The starting design is a nanobody modelled against a bacteriocin immunity protein from Leuconostoc, whose sequence here may cover just one domain.

Target: MNRKKTQFWQMVNEIATDSSSDISRQEREILAHANQNMEHGIDDIKVAEDLKYKLSEQFITQGRLSATLVPIQSELLRLYLGYGRRDNISL

Starting nanobody: QVQLVESGGGLVQAGGSLRLSCAASGFTLGIDFMAWYRQAPGKEREWVAAIDLIFGLTKYADSVKGRFTISRDNAKNTVYLQMNSLKPEDTAVYYCYVVLDKEYWGQGTQVTVSA

Modelled complex:
């Protein structure tokens, strides 16, 4: 796992475990689940895909995502689910 | 810089249809979340519909369910709101909302539905 991916999972852990993070209970549970899977040695690509799906469900259900999580969803796309050209190719 | 271009608003009689467009440009990462909000005079801005562009998930506010359809153009970073069976209660400024590195709002397009 490269340095940028390692830093990403550290950020996820910091946000999930810091009680002062400005996120909802459901958002915290989503991040905590991803942390548990990473700690249990589940493949990081699979954990990232599951995390992205849960964040997408949260956004769709609430109509928004907490500002604290915006960098997480952006970095998931960049590191695991594609890069800037992916959407251009599909369009 | 990120820009959102909304279009398709106008004046229409009750029972009519309009199609709103929101095109996003000026970014290097693909858009992930887009939504439509609306604000009637004297009221709070309310969520109308949302789409997740990675998985294709959609959801609608109860007040528009069955009448409005959110969709996307795979050839462009453009999202549409097809509004059918319009009612005077749908009169509002409609805003595009995009999440990238931060939250972005369009300037709005007026929809006016006359009785």
């Amino acid at each position: 796992m490269n340095r940028k991916k390692t830093q990403f999972w550290q950020m996820v852990n910091e946000i999930a475990t810091d009680s002062s993070s400005d996120i909802s209970r459901q958002e915290r549970e989503i991040l905590a689940h991803a942390n548990q899977n990473m700690e249990h040695g589940i493949d990081d690509i699979k954990v990232a895909e599951d995390l992205k799906y849960k964040l997408s469900e949260q956004f769709i259900t609430q109509g928004r995502l907490s500002a604290t999580l915006v960098p997480i969803q952006s970095e998931l796309l960049r590191l695991y689910l594609g890069y800037g050209r992916r959407d251009n190719i599909s369009l | 810089q990120v820009q959102l271009v909304e279009s398709g608003g106008g004046l229409v009689q009750a029972g009519g249809s309009l199609r709103l467009s929101c095109a996003a440009s000026g970014f290097t990462l693909g858009i992930d979340f887009m939504a439509w909000y609306r604000q009637a005079p004297g009221k709070e801005r309310e969520w109308v519909a949302a789409i997740d562009l990675i998985f294709g998930l959609t959801k609608y506010a109860d007040s528009v369910k069955g009448r409005f359809t959110i969709s996307r153009d795979n050839a462009k970073n453009t999202v549409y709101l097809q509004m059918n069976s319009l009612k005077p209660e749908d009169t509002a400024v409609y805003y595009c909302y995009v999440v990238l590195d931060k939250e972005y709002w369009g300037q709005g397009t007026q929809v006016t539905v006359s009785a």

Numbering is sequential along each chain, not by an antibody scheme. The nanobody's CDR2 lies along the target helix running through Lys52 to Thr61, with Phe55 and Leu57 against target Tyr53 and Ser56. Binder Asp52 hydrogen-bonds to that serine, and both it and binder Asp32 form salt bridges with target Lys52. Binder Phe33 and Tyr97 meet target Phe59, framework Tyr37 and Trp47 reach target Gly63, and CDR3 touches target Val70 and Ser74.

All structures and effects on binding here are a model's predictions, plausible but unmeasured. Every mutation is in the nanobody, and each mutant is compared with the reference, the best design up to that point.

## Mutant 1: Leu57 and Glu103

Changing leucine 57 to asparagine and glutamate 103 to lysine weakens predicted binding. In the reference, Leu57 rests against target Tyr53, Ser56, Glu57 and Ile60, while Glu103 only grazes target Leu65. The mutant cannot be placed reliably. Losing leucine's nonpolar cover over the helix is a likely cost, though the charge reversal may contribute.

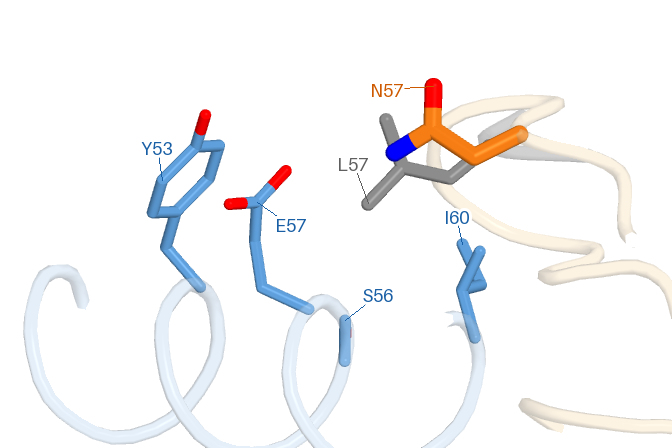
Leucine 57 to asparagine near target Tyr53, Ser56, Glu57 and Ile60, with the old side chain gray, the new one orange and target residues blue. Each close-up shows one of several predicted models, with close polar atoms joined by dashes; the description keeps to bonds found in a majority of the models.

## Mutant 2: Phe55 and Leu57

With phenylalanine 55 to tryptophan and leucine 57 to asparagine, the design ranks lower. Both original CDR2 side chains lie on target Tyr53 and Ser56, and the mutant's position is uncertain. Asn57 recurs from the previous mutant, which makes it a suspect, but the larger tryptophan could also crowd the helix.

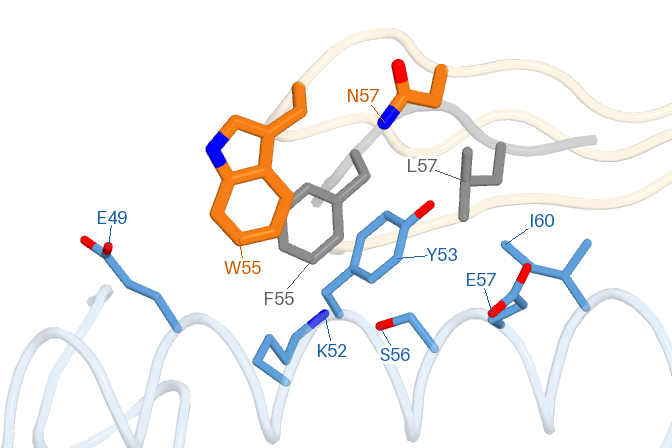
Phenylalanine 55 to tryptophan and leucine 57 to asparagine, beside target Lys52, Tyr53, Ser56 and Ile60.

## Mutant 3: Asp52 and Lys59

Aspartate 52 to serine, paired with lysine 59 to phenylalanine, gives a predicted loss. Serine cannot keep Asp52's salt bridge to target Lys52 and may be too short to reach target Ser56. Binder Lys59 lays a flexible chain against target Ile60 and Thr61, where a rigid ring may fit less well. No dependable pose emerges to check either idea.

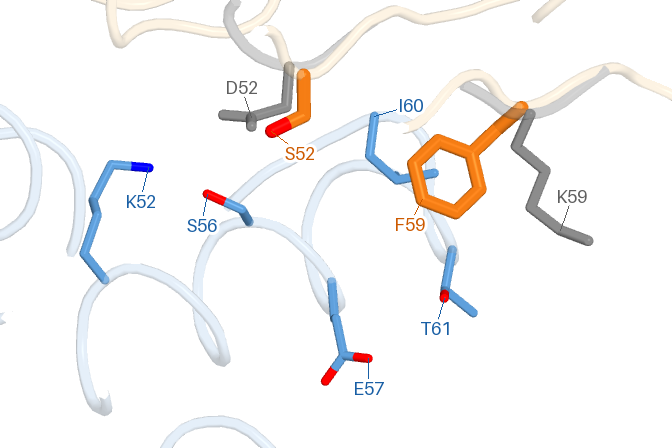
Aspartate 52 to serine and lysine 59 to phenylalanine, overlaid on the reference pose near target Lys52, Ser56, Ile60 and Thr61.

## Mutant 4: Gly30 and Asp52

Predicted affinity decreases with glycine 30 to valine and aspartate 52 to tyrosine. Gly30 has no consistent target contact, although valine could restrict the CDR1 backbone. Tyrosine removes the charge facing target Lys52 and adds bulk beside target Ser56 and Ile60. That seems the more direct problem, but the mutant's placement is unresolved.

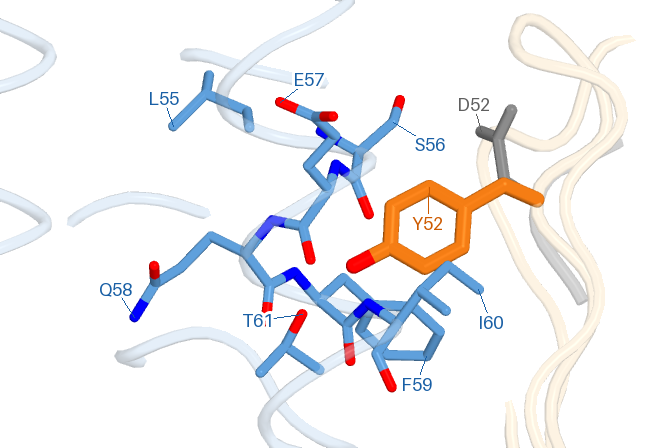
Aspartate 52 to tyrosine, superimposed on the reference pose beside target Ser56, Phe59 and Ile60.

## Mutant 5: Phe33 and Phe55

Phenylalanine 33 to glutamine and phenylalanine 55 to leucine together strengthen predicted binding, and this mutant becomes the reference. Phe33 lies against target Ser56, Phe59 and Gln73. Gln33 keeps the Phe59 contact and hydrogen-bonds to Gln73, which a phenyl ring cannot do. Binder Leu55 stays on target Tyr53 and Ser56, trading Lys52 for Glu57.

The pose also shifts. Binder Val99 reaches target Phe59, Asp32 loses its salt bridge to target Lys52, and Leu57 leaves target Ser56 and Glu57. The new hydrogen bond is an appealing explanation, but the two mutations cannot be credited separately.

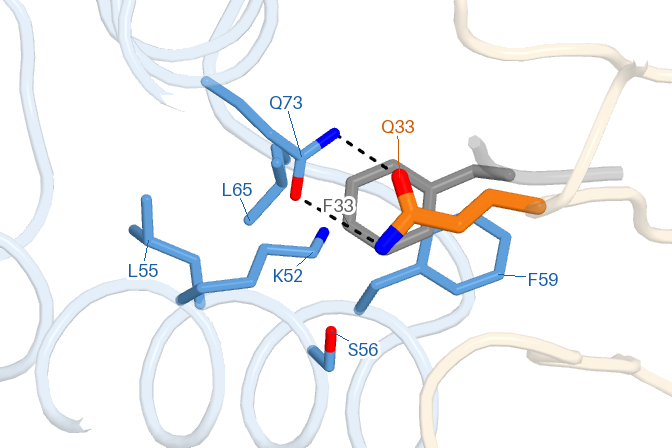
Phenylalanine 33 to glutamine among target Ser56, Phe59 and Gln73.

## Mutant 6: Ala50 and Tyr97

Alanine 50 to valine with tyrosine 97 to lysine produces a large predicted loss. Ala50 sits at the edge of contact with target Phe59 and Ile60, and Tyr97 lies against target Phe59 and Arg64. The model finds no convincing arrangement for the mutant. Lysine removes a ring and brings positive charge toward the arginine, while valine may need more room than is available.

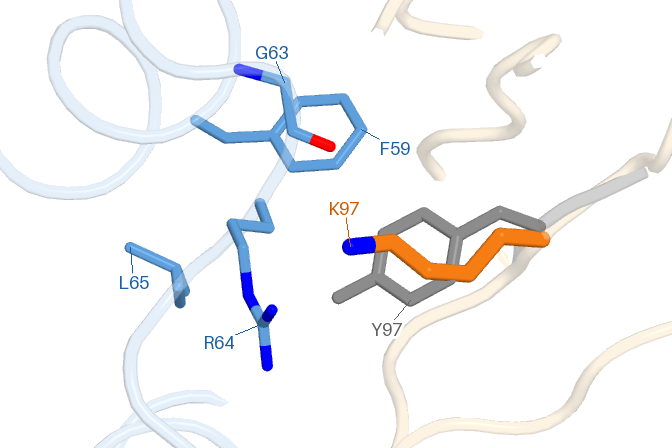
Tyrosine 97 to lysine, laid onto the reference pose near target Phe59 and Arg64.

## Mutant 7: Ile54 and Tyr97

Isoleucine 54 to leucine and tyrosine 97 to phenylalanine leave predicted binding essentially unchanged, so the reference stays. Leu54 still touches target Lys52, Phe97 keeps target Phe59 and Arg64, and binder Ile31 picks up target Tyr83. The ring at 97 appears to do the work, with its hydroxyl dispensable.

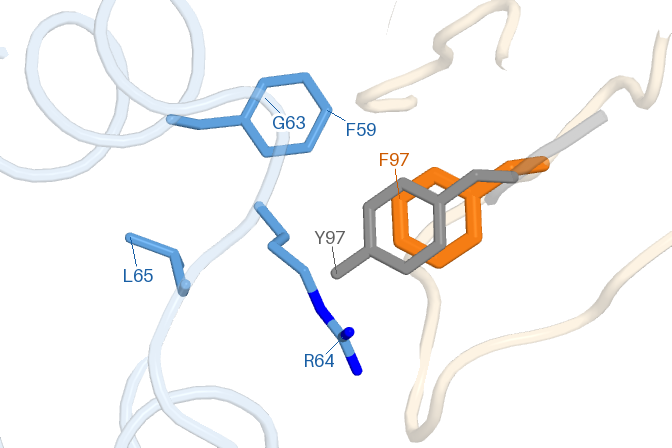
Tyrosine 97 to phenylalanine next to target Phe59 and Arg64.

## Mutant 8: Gln33 and Tyr97

The combination of glutamine 33 to methionine and tyrosine 97 to asparagine ranks lower. Methionine has similar reach to glutamine but lacks the amide that bonds to target Gln73. Asparagine offers little of the ring's surface to target Phe59 and Arg64. Either could explain the drop, and the new contacts cannot be read with confidence.

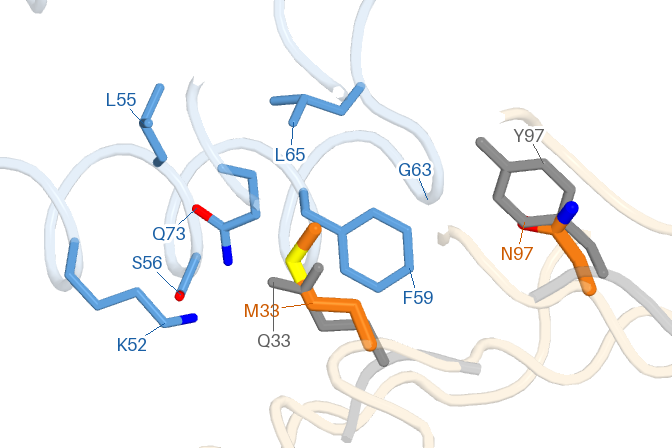
Glutamine 33 to methionine and tyrosine 97 to asparagine, around target Phe59 and Gln73.

## Mutant 9: Asp52 and Leu55

Predicted binding is much weaker after aspartate 52 to arginine and leucine 55 to phenylalanine. In the reference, Asp52 hydrogen-bonds to target Ser56 and nestles against Phe59 and Ile60, with binder Leu55 nearby on target Tyr53. The mutant has no settled pose. Phe55 was accommodated in the starting design, so suspicion falls mainly on the long, positive arginine near target Lys52.

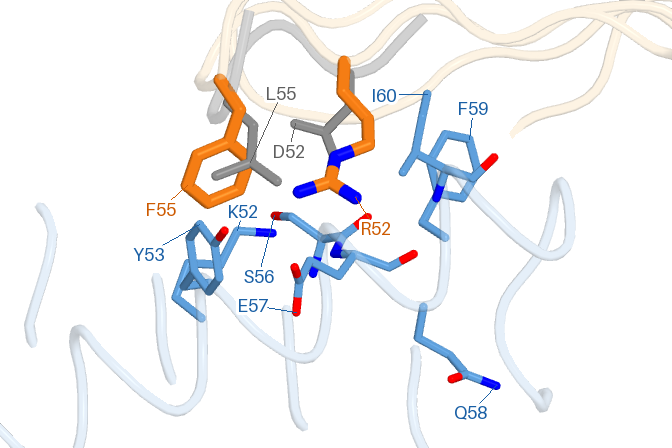
Aspartate 52 to arginine and leucine 55 to phenylalanine, placed on the reference pose by target Lys52, Tyr53, Ser56 and Ile60.

## Mutant 10: Lys59 and Glu103

Lysine 59 to leucine plus glutamate 103 to tyrosine ranks far lower. In this reference Glu103 forms a salt bridge with target Arg64, which tyrosine cannot replace, and binder Lys59 touches target Ile60. Leucine might seem a natural partner for isoleucine, yet the pair yields no trustworthy complex. The lost charge pairing may be part of the reason.

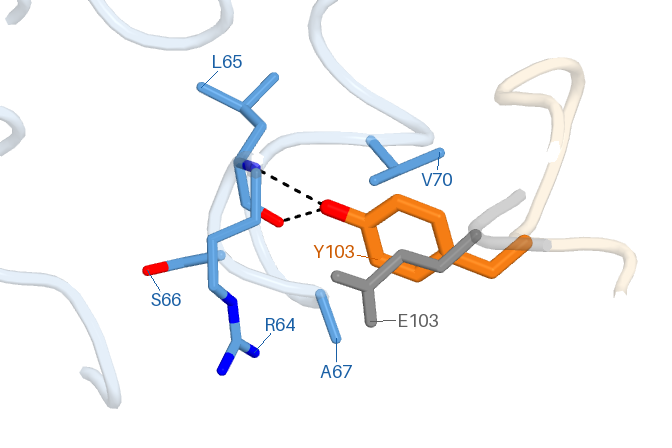
Glutamate 103 to tyrosine near target Arg64, Leu65 and Val70.

## Mutant 11: Leu29 and Ala50

Leucine 29 to lysine and alanine 50 to leucine sharply decrease predicted affinity, leaving the docking uncertain. Leu29 lies on target Tyr83, and lysine would bring positive charge to a stretch that includes target Arg85. Ala50, close to target Phe59 and Ile60, is again enlarged in a much poorer mutant, which suggests limited space without proving it.

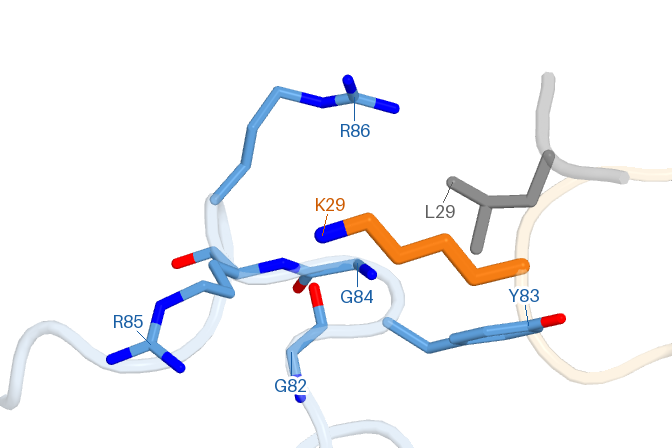
Leucine 29 to lysine, overlaid on the reference pose near target Tyr83 and Arg85.

## Mutant 12: Asp52 and Leu55

Aspartate 52 to serine with leucine 55 to threonine weakens predicted binding. Serine gives up the carboxylate that bonds to target Ser56, and threonine offers less nonpolar surface to target Tyr53. No pose is well supported. Smaller, larger and positive replacements for Asp52 have now all accompanied losses, though always alongside another mutation.

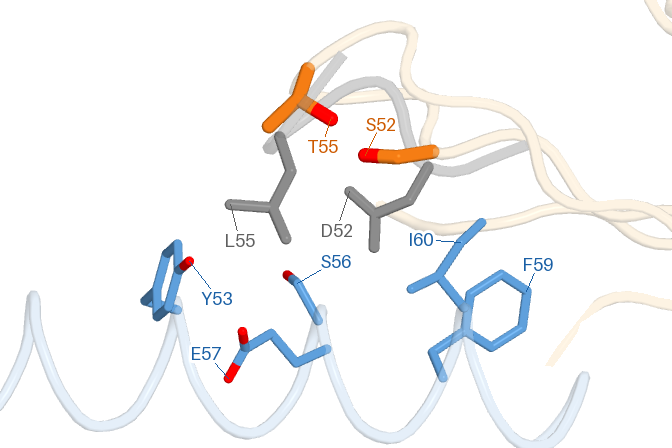
Aspartate 52 to serine and leucine 55 to threonine, set on the reference pose beside target Tyr53, Ser56 and Ile60.

## Mutant 13: Met34

Methionine 34 to valine gives a predicted gain and is carried forward in the new reference. Both side chains only brush target Phe59, so the benefit seems indirect. Binder Ala35 and Ala50 now close onto that ring, and binder Lys59 reaches target Thr61. Position 34 usually points into a nanobody's core, where valine may adjust how the neighbouring residues are presented.

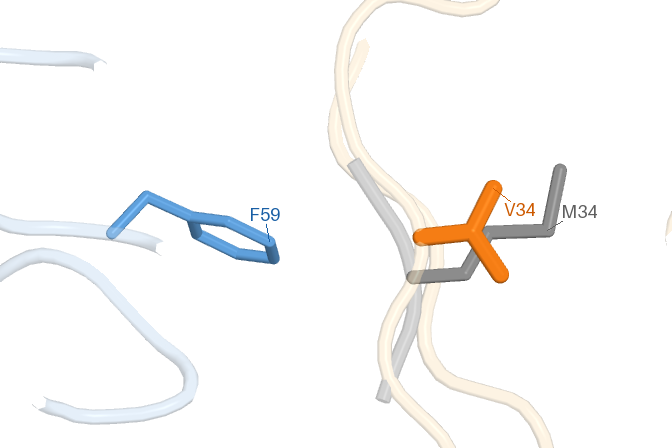
Methionine 34 to valine, with target Phe59.

## Mutant 14: Tyr97

Tyrosine 97 to arginine causes a large predicted loss. The aromatic contact with target Phe59 and Arg64 gives way to a complex the model cannot place. This single mutation shows that position 97 matters in its own right, probably through lost ring packing, repulsion from Arg64, or both.

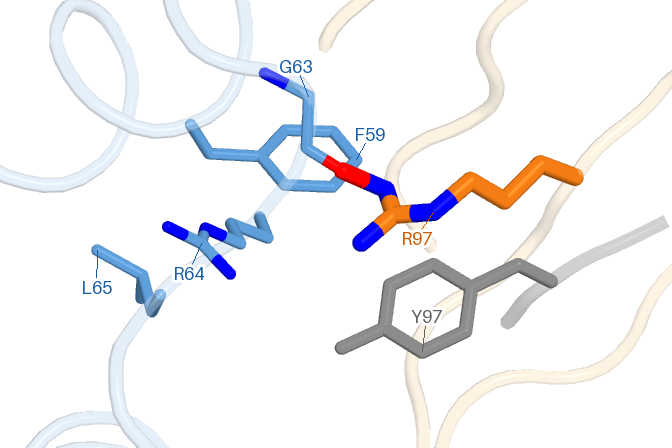
Tyrosine 97 to arginine beside target Phe59 and Arg64.

## Mutant 15: Ala35 and Tyr97

With alanine 35 to glutamine and tyrosine 97 to glycine, predicted affinity falls steeply. Both original residues touch target Phe59. Glutamine may crowd it, while glycine leaves no side chain to meet it or target Arg64. The mutant's pose is unreliable, but the result fits a need for a ring at 97.

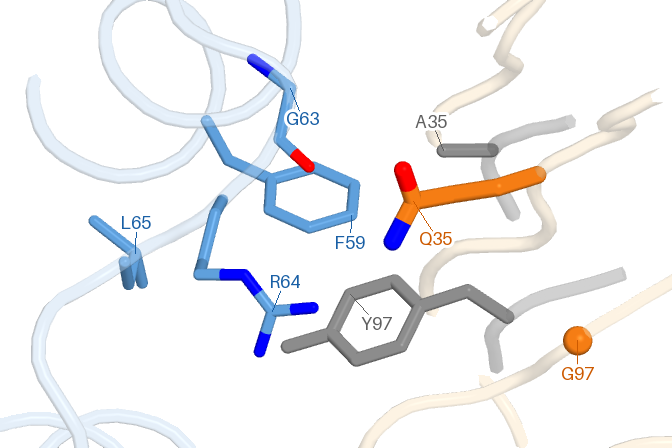
Alanine 35 to glutamine and tyrosine 97 to glycine, near target Phe59, Gly63 and Arg64.

## Mutant 16: Gln33

Glutamine 33 to asparagine makes predicted binding far weaker, with no clear binding arrangement. The amide remains, but on a chain one methylene shorter. It presumably cannot both lie against target Phe59 and reach target Gln73 as glutamine does, so length appears to matter as well as polarity.

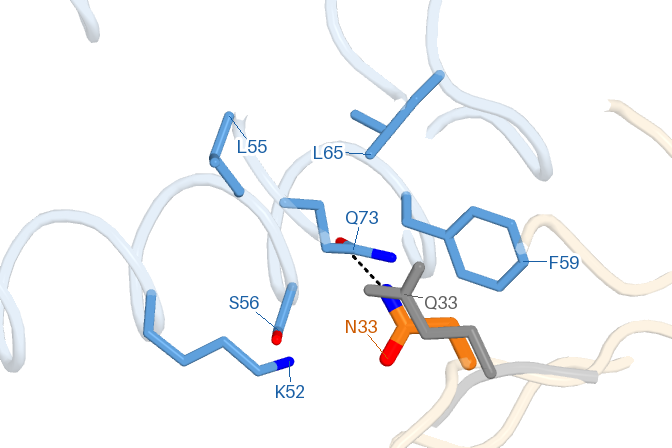
Glutamine 33 to asparagine near target Phe59 and Gln73.

## Mutant 17: Thr58 and Leu100

Threonine 58 to isoleucine and leucine 100 to threonine bring a large predicted gain, making this the reference. Before and after, position 58 only skims target Ile60, and position 100 hardly meets target Val70 and Ser74. Elsewhere, binder Trp47 gains target Thr61 and Gln62, Leu55 gains target Lys52, and Val99 leaves target Phe59. A subtle reseating is possible, but the contacts explain neither the size of the gain nor which mutation supplies it.

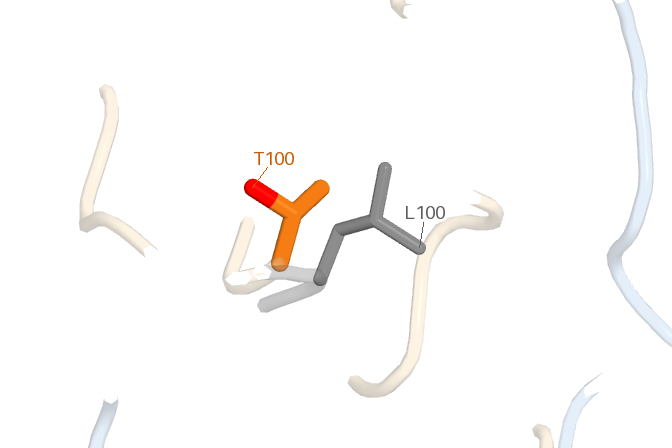
Leucine 100 to threonine, with no target residue near enough to be drawn.

## The design and its target

The best design overall is mutant 17, which ranks far above the start and has a confidently predicted interface. It carries Gln33, Val34, Leu55, Ile58 and Thr100.

Final nanobody: QVQLVESGGGLVQAGGSLRLSCAASGFTLGIDQVAWYRQAPGKEREWVAAIDLILGLIKYADSVKGRFTISRDNAKNTVYLQMNSLKPEDTAVYYCYVVTDKEYWGQGTQVTVSA

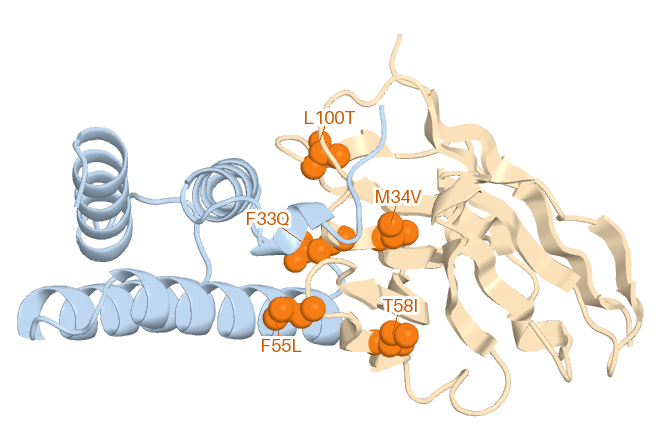
The whole final complex, with the target pale blue, the nanobody pale orange and side chains that differ from the start as orange spheres.

The predictions favor a close fit around target Phe59, formed by binder Gln33, Ala35, Ala50 and Tyr97. Single mutations give the firmest guidance: glutamine at 33, long enough to bond to target Gln73; an aromatic ring at 97, against target Phe59 and Arg64; and valine over methionine at 34.

With less certainty, because the evidence comes from paired mutations, they favor aspartate at binder 52 for target Lys52 and Ser56, leucines at 55 and 57 over target Tyr53, and small residues at 35 and 50. Binder Lys59 and Glu103 are reasonable to keep, though Glu103 ends up against target Val70. Framework Tyr37 and Trp47 meet the turn around target Gly63 and remain untested. Ile58 and Thr100 are best retained together, despite their slight contact.

The changes the predictions disfavor are shortening Gln33, removing the ring at 97, adding positive charge near target Lys52 or Arg64, putting small polar residues on the Tyr53 patch, and adding bulk at the alanines beside target Phe59.